Mutations in a nanobody designed against UPF0235 protein Shel_02050

The target was UPF0235 protein Shel_02050 from Slackia heliotrinireducens: MISDTLGPMSSDVTQIPIHATPKAQRNAVAGVKADDTGRLEVQVRVTVAPEGGKANKAVCETLAKAIGVSKSKVSIVRGETSRHKMAQVEAPSADIEAWMDGLPRL

The starting binder was a nanobody of 113 residues: DVQLQASGGGSVQAGGSLRLSCVASQNVSSFPVIGWYRQVPGSQRERVALIGSGVIIYAGSVEGRFTISRDNAKNSIYLQMNNLKPEDSAVYYCRAYKGRLYWGQGTQVTVSS

Predicted starting complex, target first:
């Protein structure tokens, strides 16, 4: 189930579907939730306004902290101006899957 | 570097109980995900029970019979297994995620009918 939501990449890199919520009370990964098509997205809340570059930086930093990797290992590769984004993490898919397994289902 | 030490396996008749223990080299509350997996020969390891970020997750086949718990003072998690069935026979592994995956050594559980 969780593995079906992660995009295919090399063994060193994993893509994660994200839904970003700006102007939240705090920066946090809140859990996973299905989108309109039934695909799971990691729910990321950030305090900053939805201005593109600031929100994307906050999303990457929030993800990096939650996953436990360096901020430099996380980037947005699709959906830079959308709340529905694709993050790319320099980590093996098995590690990311293990991390996602412990997230609440919203 | 994280080390995980699992124990408490053994042989028991169907309907019996066992309690598995896993001692971590770090505070167990510091792991975003920690829990139990099991494997029968010839199959992939399967999730049994996890403690995650504010949630506890069980495999459907063990829900209501198994209970995962945490004792932060002893850096330990436990798996209380009640009403054991022959299909619960497997090697049980403790697994934690913190920046990457860590596995403990397995402990054998054998349930005879």
């Amino acid at each position: 189930m969780i593995s079906d939501t992660l995009g295919p990449m090399s063994s060193d890199v994993t893509q994660i579907p994200i839904h970003a919520t700006p102007k939240a009370q705090r920066n946090a990964v809140a859990g996973v939730k299905a989108d309109d098509t039934g695909r799971l997205e990691v729910q990321v809340r950030v305090t900053v306004a939805p201005e593109g570059g600031k929100a994307n930086k906050a999303v990457c930093e929030t993800l990096a902290k939650a996953i436990g990797v360096s901020k430099s290992k996380v980037s947005i590769v699709r959906g830079e101006t959308s709340r529905h984004k694709m993050a790319q993490v320099e980590a093996p898919s098995a590690d990311i899957e293990a991390w996602m397994d412990g997230l609440p289902r919203l | 570097d994280v080390q995980l030490q699992a124990s408490g396996g053994g042989s028991v008749q169907a309907g019996g109980s066992l309690r598995l223990s896993c001692v971590a080299s770090q505070n167990v509350s510091s792991f975003p995900v920690i829990g139990w997996y099991r494997q029968v020969p010839g199959s992939q390891r399967e999730r049994v029970a996890l403690i995650g970020s504010g949630v506890i997750i069980y495999a459907g086949s063990v829900e209501g019979r198994f209970t995962i718990s945490r004792d932060n003072a002893k850096n330990s998690i436990y798996l209380q297994m009640n009403n054991l069935k022959p299909e619960d026979s497997a090697v049980y592994y403790c697994r934690a995620y913190k920046g990457r995956l860590y596995w403990g050594q397995g402990t054998q559980v054998t349930v005879s009918s």

The site comprised a helical stretch of the target from Ala94 to Gly102, the following loop from Leu103 to Arg105, and a neighbouring segment from Ala66 to Val69, where another helix gave way to a loop. It mixed nonpolar surface with the acidic Asp95, Glu97 and Asp101. Residues are numbered sequentially along each chain, without an antibody scheme. All structures and binding outcomes were computed, and none was checked by experiment.

The first mutant changed binder Arg95, in CDR3, to Ile. It was predicted to outbind the starting design. The arginine had rested against target Ala98 and formed a salt bridge with target Asp101, whereas the isoleucine made no lasting contact. Elsewhere, binder Arg47 now packed against target Asp101, and binder Leu101 against target Asp95, so removing the long side chain may have let other residues settle closer. Ile95 was kept.

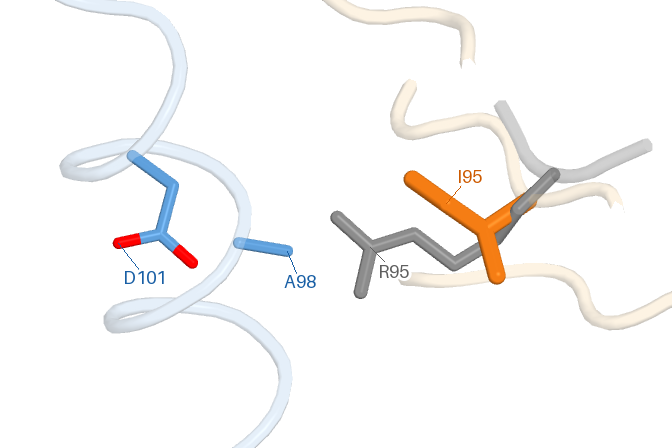
Binder Arg95 to Ile beside target Ala98 and Asp101, with the old side chain gray, the new one orange and the target's residues blue. Each close-up shows one of several predicted models, with close polar atoms joined by dashes; the discussion ignores those that don't recur across predictions.

Binder Gly52, in CDR2, was changed to Gln. One would expect this mutant to bind far more weakly than the best design so far. The glycine had only grazed target Gly102, and with glutamine the complex could not be modelled reliably. There was probably little room for a side chain so near the end of the target helix.

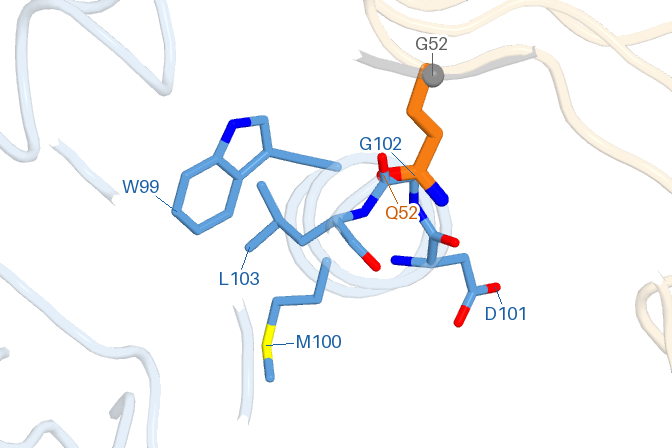
Binder Gly52 to Gln, overlaid on the earlier pose, near target Trp99 to Leu103.

Another mutant combined binder Ser53 to Phe with Leu101 to Lys. For predicted binding, the pair was highly detrimental. Ser53 had shared a backbone hydrogen bond with target Gly102, while Leu101 had lain across target Ala94, Asp95 and Ala98. No dependable pose emerged, and either the added bulk or the new charge could have been responsible.

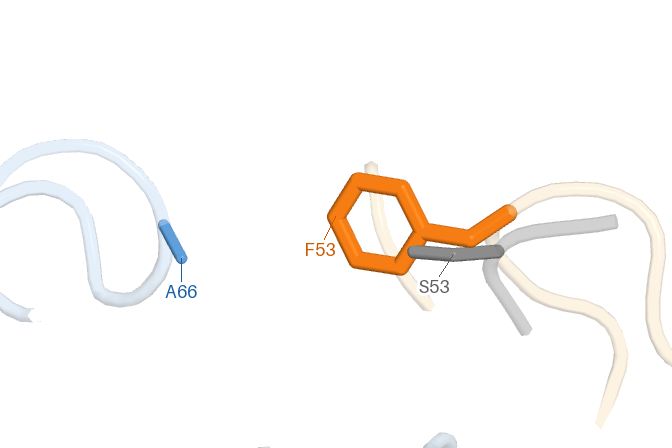
Binder Ser53 to Phe, overlaid on the earlier pose, near target Ala66.

Binder Leu101 was then changed to Arg on its own. In the prediction, this mutant underperformed the best design so far. Arginine retained the leucine's packing partners and its backbone hydrogen bond to target Asp95, and even added a salt bridge to that residue. However, binder Ser53 lost its bond to target Gly102, and binder Arg47 came near the likewise positive target Arg105. The salt bridge may also have been a poor trade for a nonpolar cover over the target's alanines. Leu101 stayed.

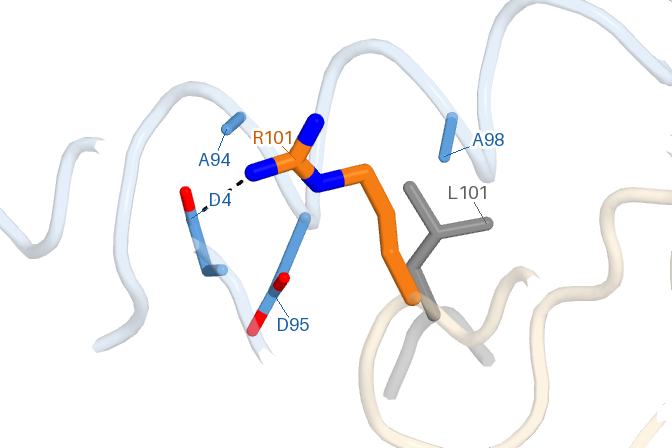
Binder Leu101 to Arg with target Asp4, Ala94, Asp95 and Ala98.

Binder Gly99, in CDR3, was changed to Glu. Much weaker binding would be expected than for the best design so far. The glycine had brushed target Ile67, Gly68 and Asp95, and the mutant could not be placed with confidence. A glutamate there might have crowded the target or been repelled by its Asp95.

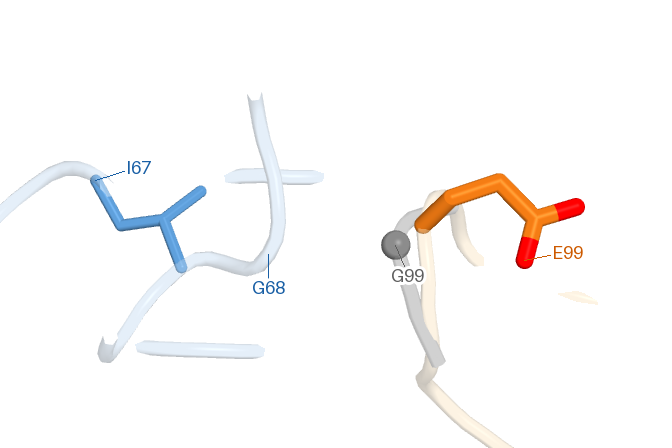
Binder Gly99 to Glu, overlaid on the earlier pose, near target Ile67 and Gly68.

The next mutant paired binder Ile57 to Leu with Tyr97 to Ala. The computed effect on binding was severely harmful. Ile57, in CDR2, had made only glancing contact with target Asp101, Gly102 and Leu103. Tyr97, in CDR3, had nestled among target Ile67, Asp95, Ala98 and Trp99 and hydrogen bonded to the backbone of Ile67. The mutant had no convincing pose. Loss of the ring seemed the likelier cause, although the mutations were not separated.

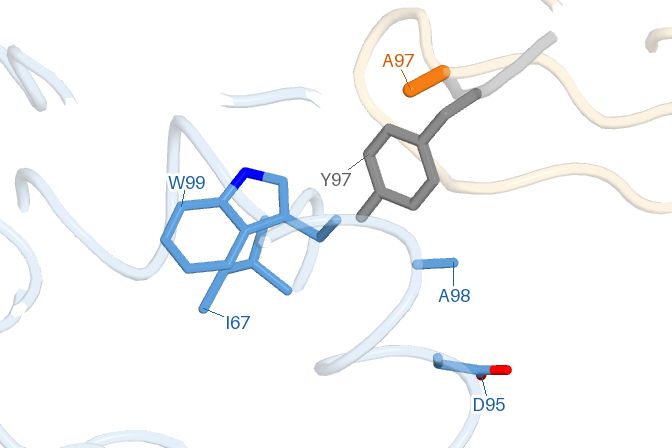
Binder Tyr97 to Ala with target Ile67, Asp95, Ala98 and Trp99.

Binder Tyr97 was also changed to Val alone. This mutant fell short of the best design so far in modelled binding. Valine still touched target Ala98 and Trp99, but gave up the packing against target Ile67 and Asp95 and the tyrosine's hydrogen bond. Binder Leu101 also lost contact with target Ala94. A new backbone hydrogen bond between binder Gly99 and target Ile67 may have cushioned the loss.

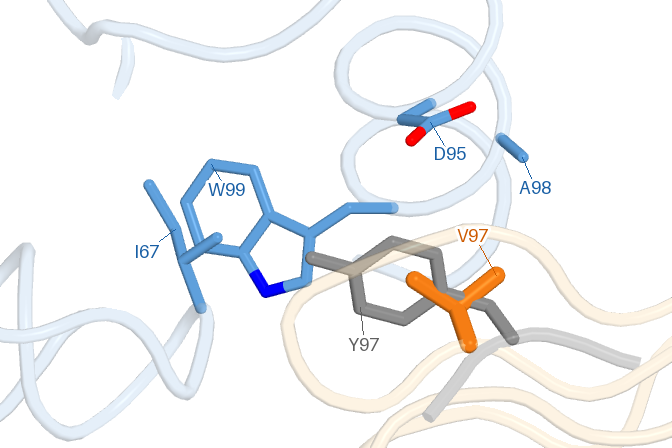
Binder Tyr97 to Val with target Ile67, Asp95, Ala98 and Trp99.

Binder Tyr97 to Leu was tried together with Leu101 to Asn. One would expect a far looser hold on the target than that of the best design so far. Both original side chains had covered the target helix around Asp95 and Ala98, and without them no trustworthy arrangement was found. The pair probably eroded that packing, though neither mutation could be singled out.

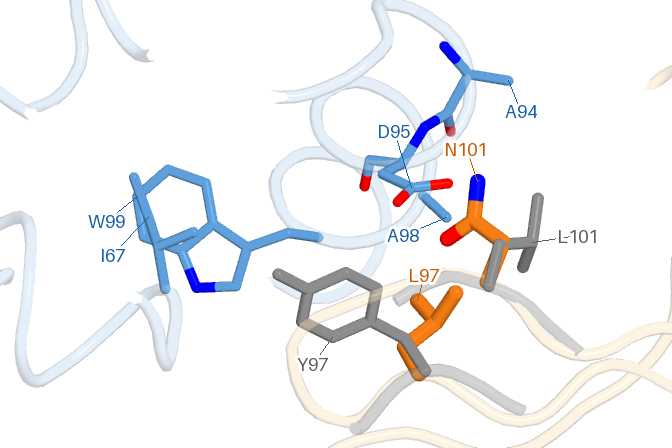
Binder Tyr97 to Leu and Leu101 to Asn, overlaid on the earlier pose, with target Ile67, Ala94, Asp95, Ala98 and Trp99.

In CDR2, binder Leu50 to Ala was combined with Ile57 to Asn. As far as predicted binding went, the pair was beneficial. Alanine still packed against target Asp101, and asparagine hydrogen bonded to the backbone of target Asp101 and Leu103, which isoleucine had hardly reached. An amide suits the unpaired backbone groups at a helix end, which could explain the gain, but the smaller Ala50 may have contributed too. Binder Ser53 lost its bond to target Gly102 and binder Arg47 approached target Arg105, as in the Arg101 mutant, so those shifts did not by themselves prevent improvement. Both mutations were carried forward with Ile95.

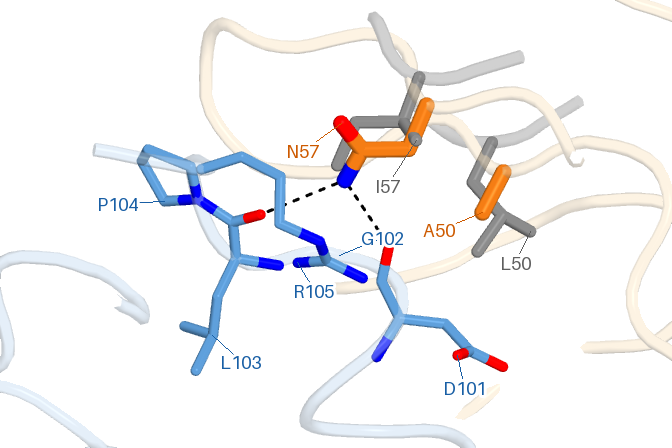
Binder Leu50 to Ala and Ile57 to Asn beside target Asp101 to Arg105.

Binder Tyr97 was next changed to Phe. This mutant was predicted to lag far behind the best design so far. The ring still lay against target Ile67, Asp95, Ala98 and Trp99, but without the hydroxyl the hydrogen bond to the Ile67 backbone was gone. That bond thus appeared to be an important anchor. Valine had perhaps cost less because that mutant found another bond to the same target residue.

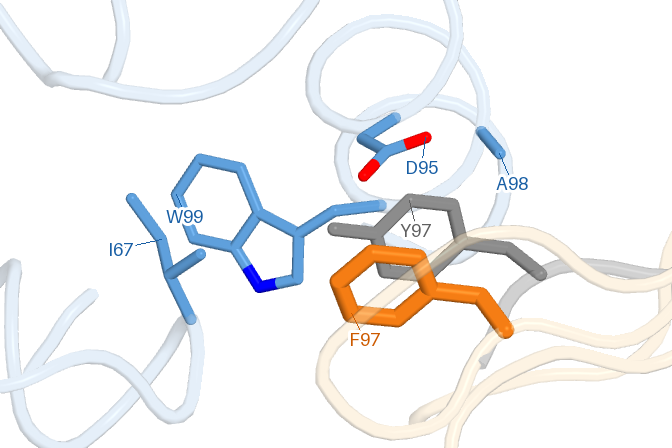
Binder Tyr97 to Phe with target Ile67, Asp95, Ala98 and Trp99.

Binder Pro32, in CDR1, was changed to Ile. One would expect this mutant to bind more tightly than the best design so far. Proline had made no consistent contact, while isoleucine lightly touched target Ala66, Ile67, Gly68 and Trp99. Such faint contacts did not fully explain the gain, though extra nonpolar cover or a freer backbone may have helped. Ile32 was kept.

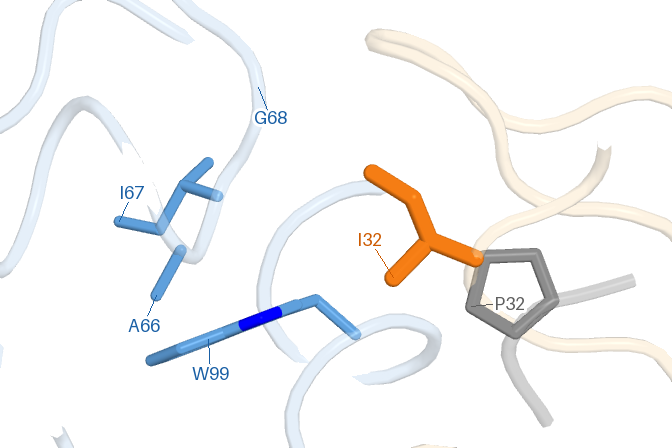
Binder Pro32 to Ile with target Ala66, Ile67, Gly68 and Trp99.

The adjacent binder Val33 was changed to Tyr. The mutation was very damaging to modelled binding. Valine had fitted against target Trp99 and Gly102, and the mutant yielded no reliable complex. The aromatic ring was probably too large for a position so close to the helix.

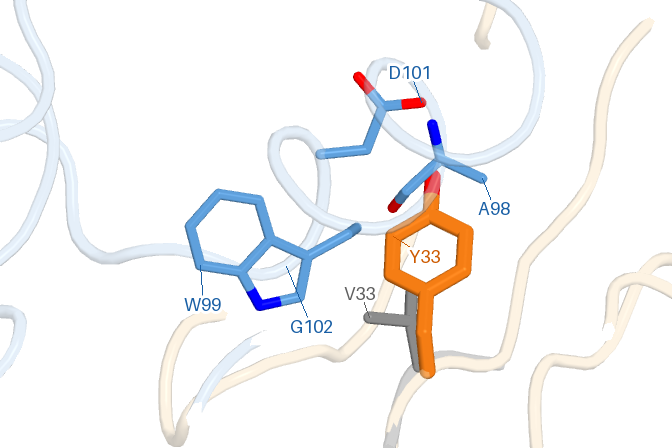
Binder Val33 to Tyr, overlaid on the earlier pose, with target Ala98, Trp99, Asp101 and Gly102.

Binder Ile32 to Leu was paired with Tyr97 to Arg. This mutant was computed to bind much less well than the best design so far. The nanobody shifted, bringing its Leu32 onto target Gly102, while its Arg97 retained only target Ala98 and Trp99 and made no bond to Ile67. Binder Val33 slid from target Trp99 and Gly102 to Asp101. Binder Tyr37 traded its hydrogen bond to target Asp101 for one to Glu97 and met target Ala94. The movement was consistent with loss of the tyrosine anchor, though Leu32 may have played a part.

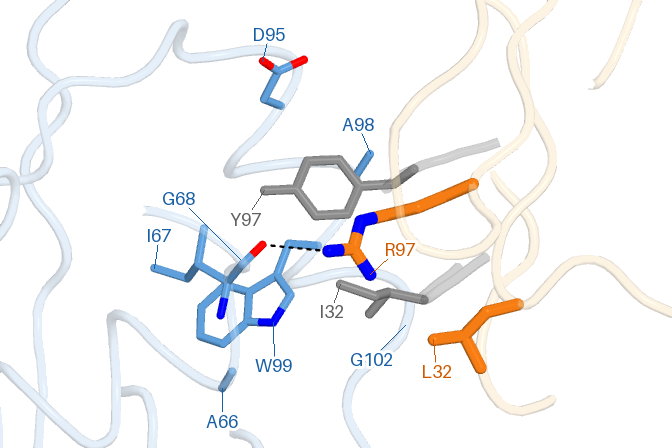
Binder Ile32 to Leu and Tyr97 to Arg with target Ala66 to Gly68, Asp95, Ala98, Trp99 and Gly102.

Binder Tyr97 was changed to Asn by itself. Its expected affinity was far below that of the best design so far. The tyrosine had spanned target Ile67 and Trp99, and the mutant found no settled position. Asparagine can form hydrogen bonds, but it was presumably too short to reach the same backbone or fill the ring's space.

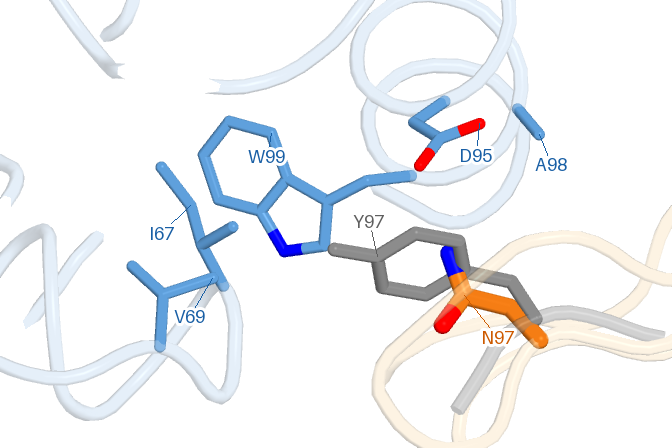
Binder Tyr97 to Asn, overlaid on the earlier pose, with target Ile67, Val69, Asp95, Ala98 and Trp99.

Binder Tyr97 to Ile was combined with Arg100 to Phe. Together they were strongly detrimental to predicted binding. Isoleucine lacked the tyrosine's ring and hydroxyl, and phenylalanine removed a positive charge that had just reached target Asp95. The pose was too uncertain to show what either had cost.

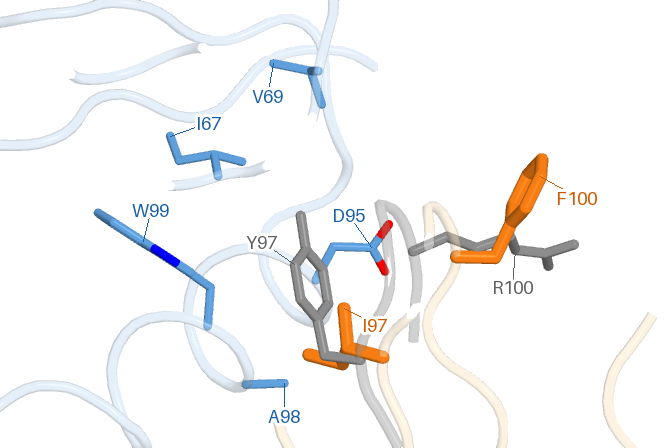
Binder Tyr97 to Ile and Arg100 to Phe, overlaid on the earlier pose, with target Ile67, Val69, Asp95, Ala98 and Trp99.

Binder Gly52 to Arg was tried with Tyr97 to Thr. In the prediction, this mutant greatly underperformed the best design so far. It put a long side chain where glycine had skimmed target Gly102 and a short one where tyrosine had bonded to target Ile67, and no credible complex resulted. Given the earlier single mutations at these positions, either might have been enough.

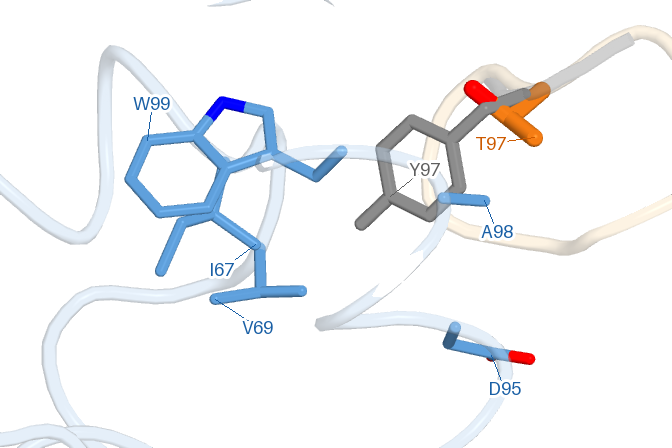
Binder Tyr97 to Thr, overlaid on the earlier pose, with target Ile67, Val69, Asp95, Ala98 and Trp99.

The best design overall carried Pro32 to Ile, Leu50 to Ala, Ile57 to Asn and Arg95 to Ile. Its interface was modelled with confidence, and it was predicted to bind far better than the starting nanobody. Its sequence was: DVQLQASGGGSVQAGGSLRLSCVASQNVSSFIVIGWYRQVPGSQRERVAAIGSGVINYAGSVEGRFTISRDNAKNSIYLQMNNLKPEDSAVYYCIAYKGRLYWGQGTQVTVSS

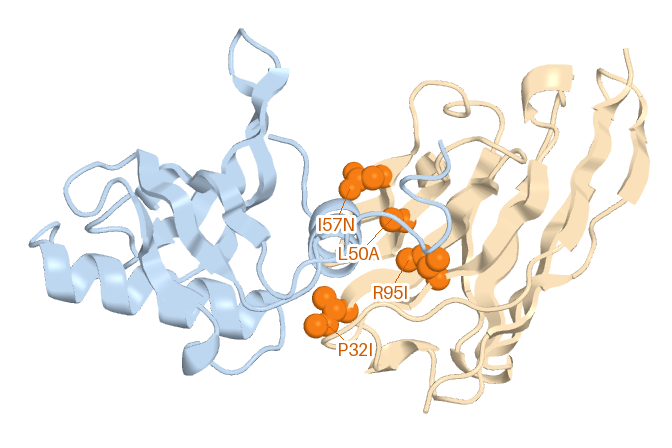
The final complex, with the target pale blue, the binder pale orange and the side chains that differ from the start as orange spheres.

Against this target, the predictions favored tyrosine at binder position 97, with its ring against target Ile67, Asp95, Ala98 and Trp99 and its hydroxyl available to the Ile67 backbone. Around it they favored modest nonpolar side chains: binder Leu101 over target Ala94 and Ala98, binder Val33 against target Trp99 and Gly102, and binder Ile32 near target Ile67. At the helix end they preferred a small binder Ala50 together with Asn57, whose amide could bond to the target backbone. Binder Val55 on target Pro104, and the binder's framework residues Tyr37 and Arg47, also carried the final interface, although none was varied. Tyr37 hydrogen bonded to target Asp101, and Arg47 formed salt bridges with target Glu97 and Asp101.

The predictions disfavored every tested replacement of binder Tyr97, even phenylalanine, along with a large ring at binder position 33 and long side chains in place of binder Gly52 or Gly99. Nor did they reward simply matching the target's acidic residues with positive charge: at binder positions 95 and 101, an aliphatic side chain fared better than an arginine that made a salt bridge.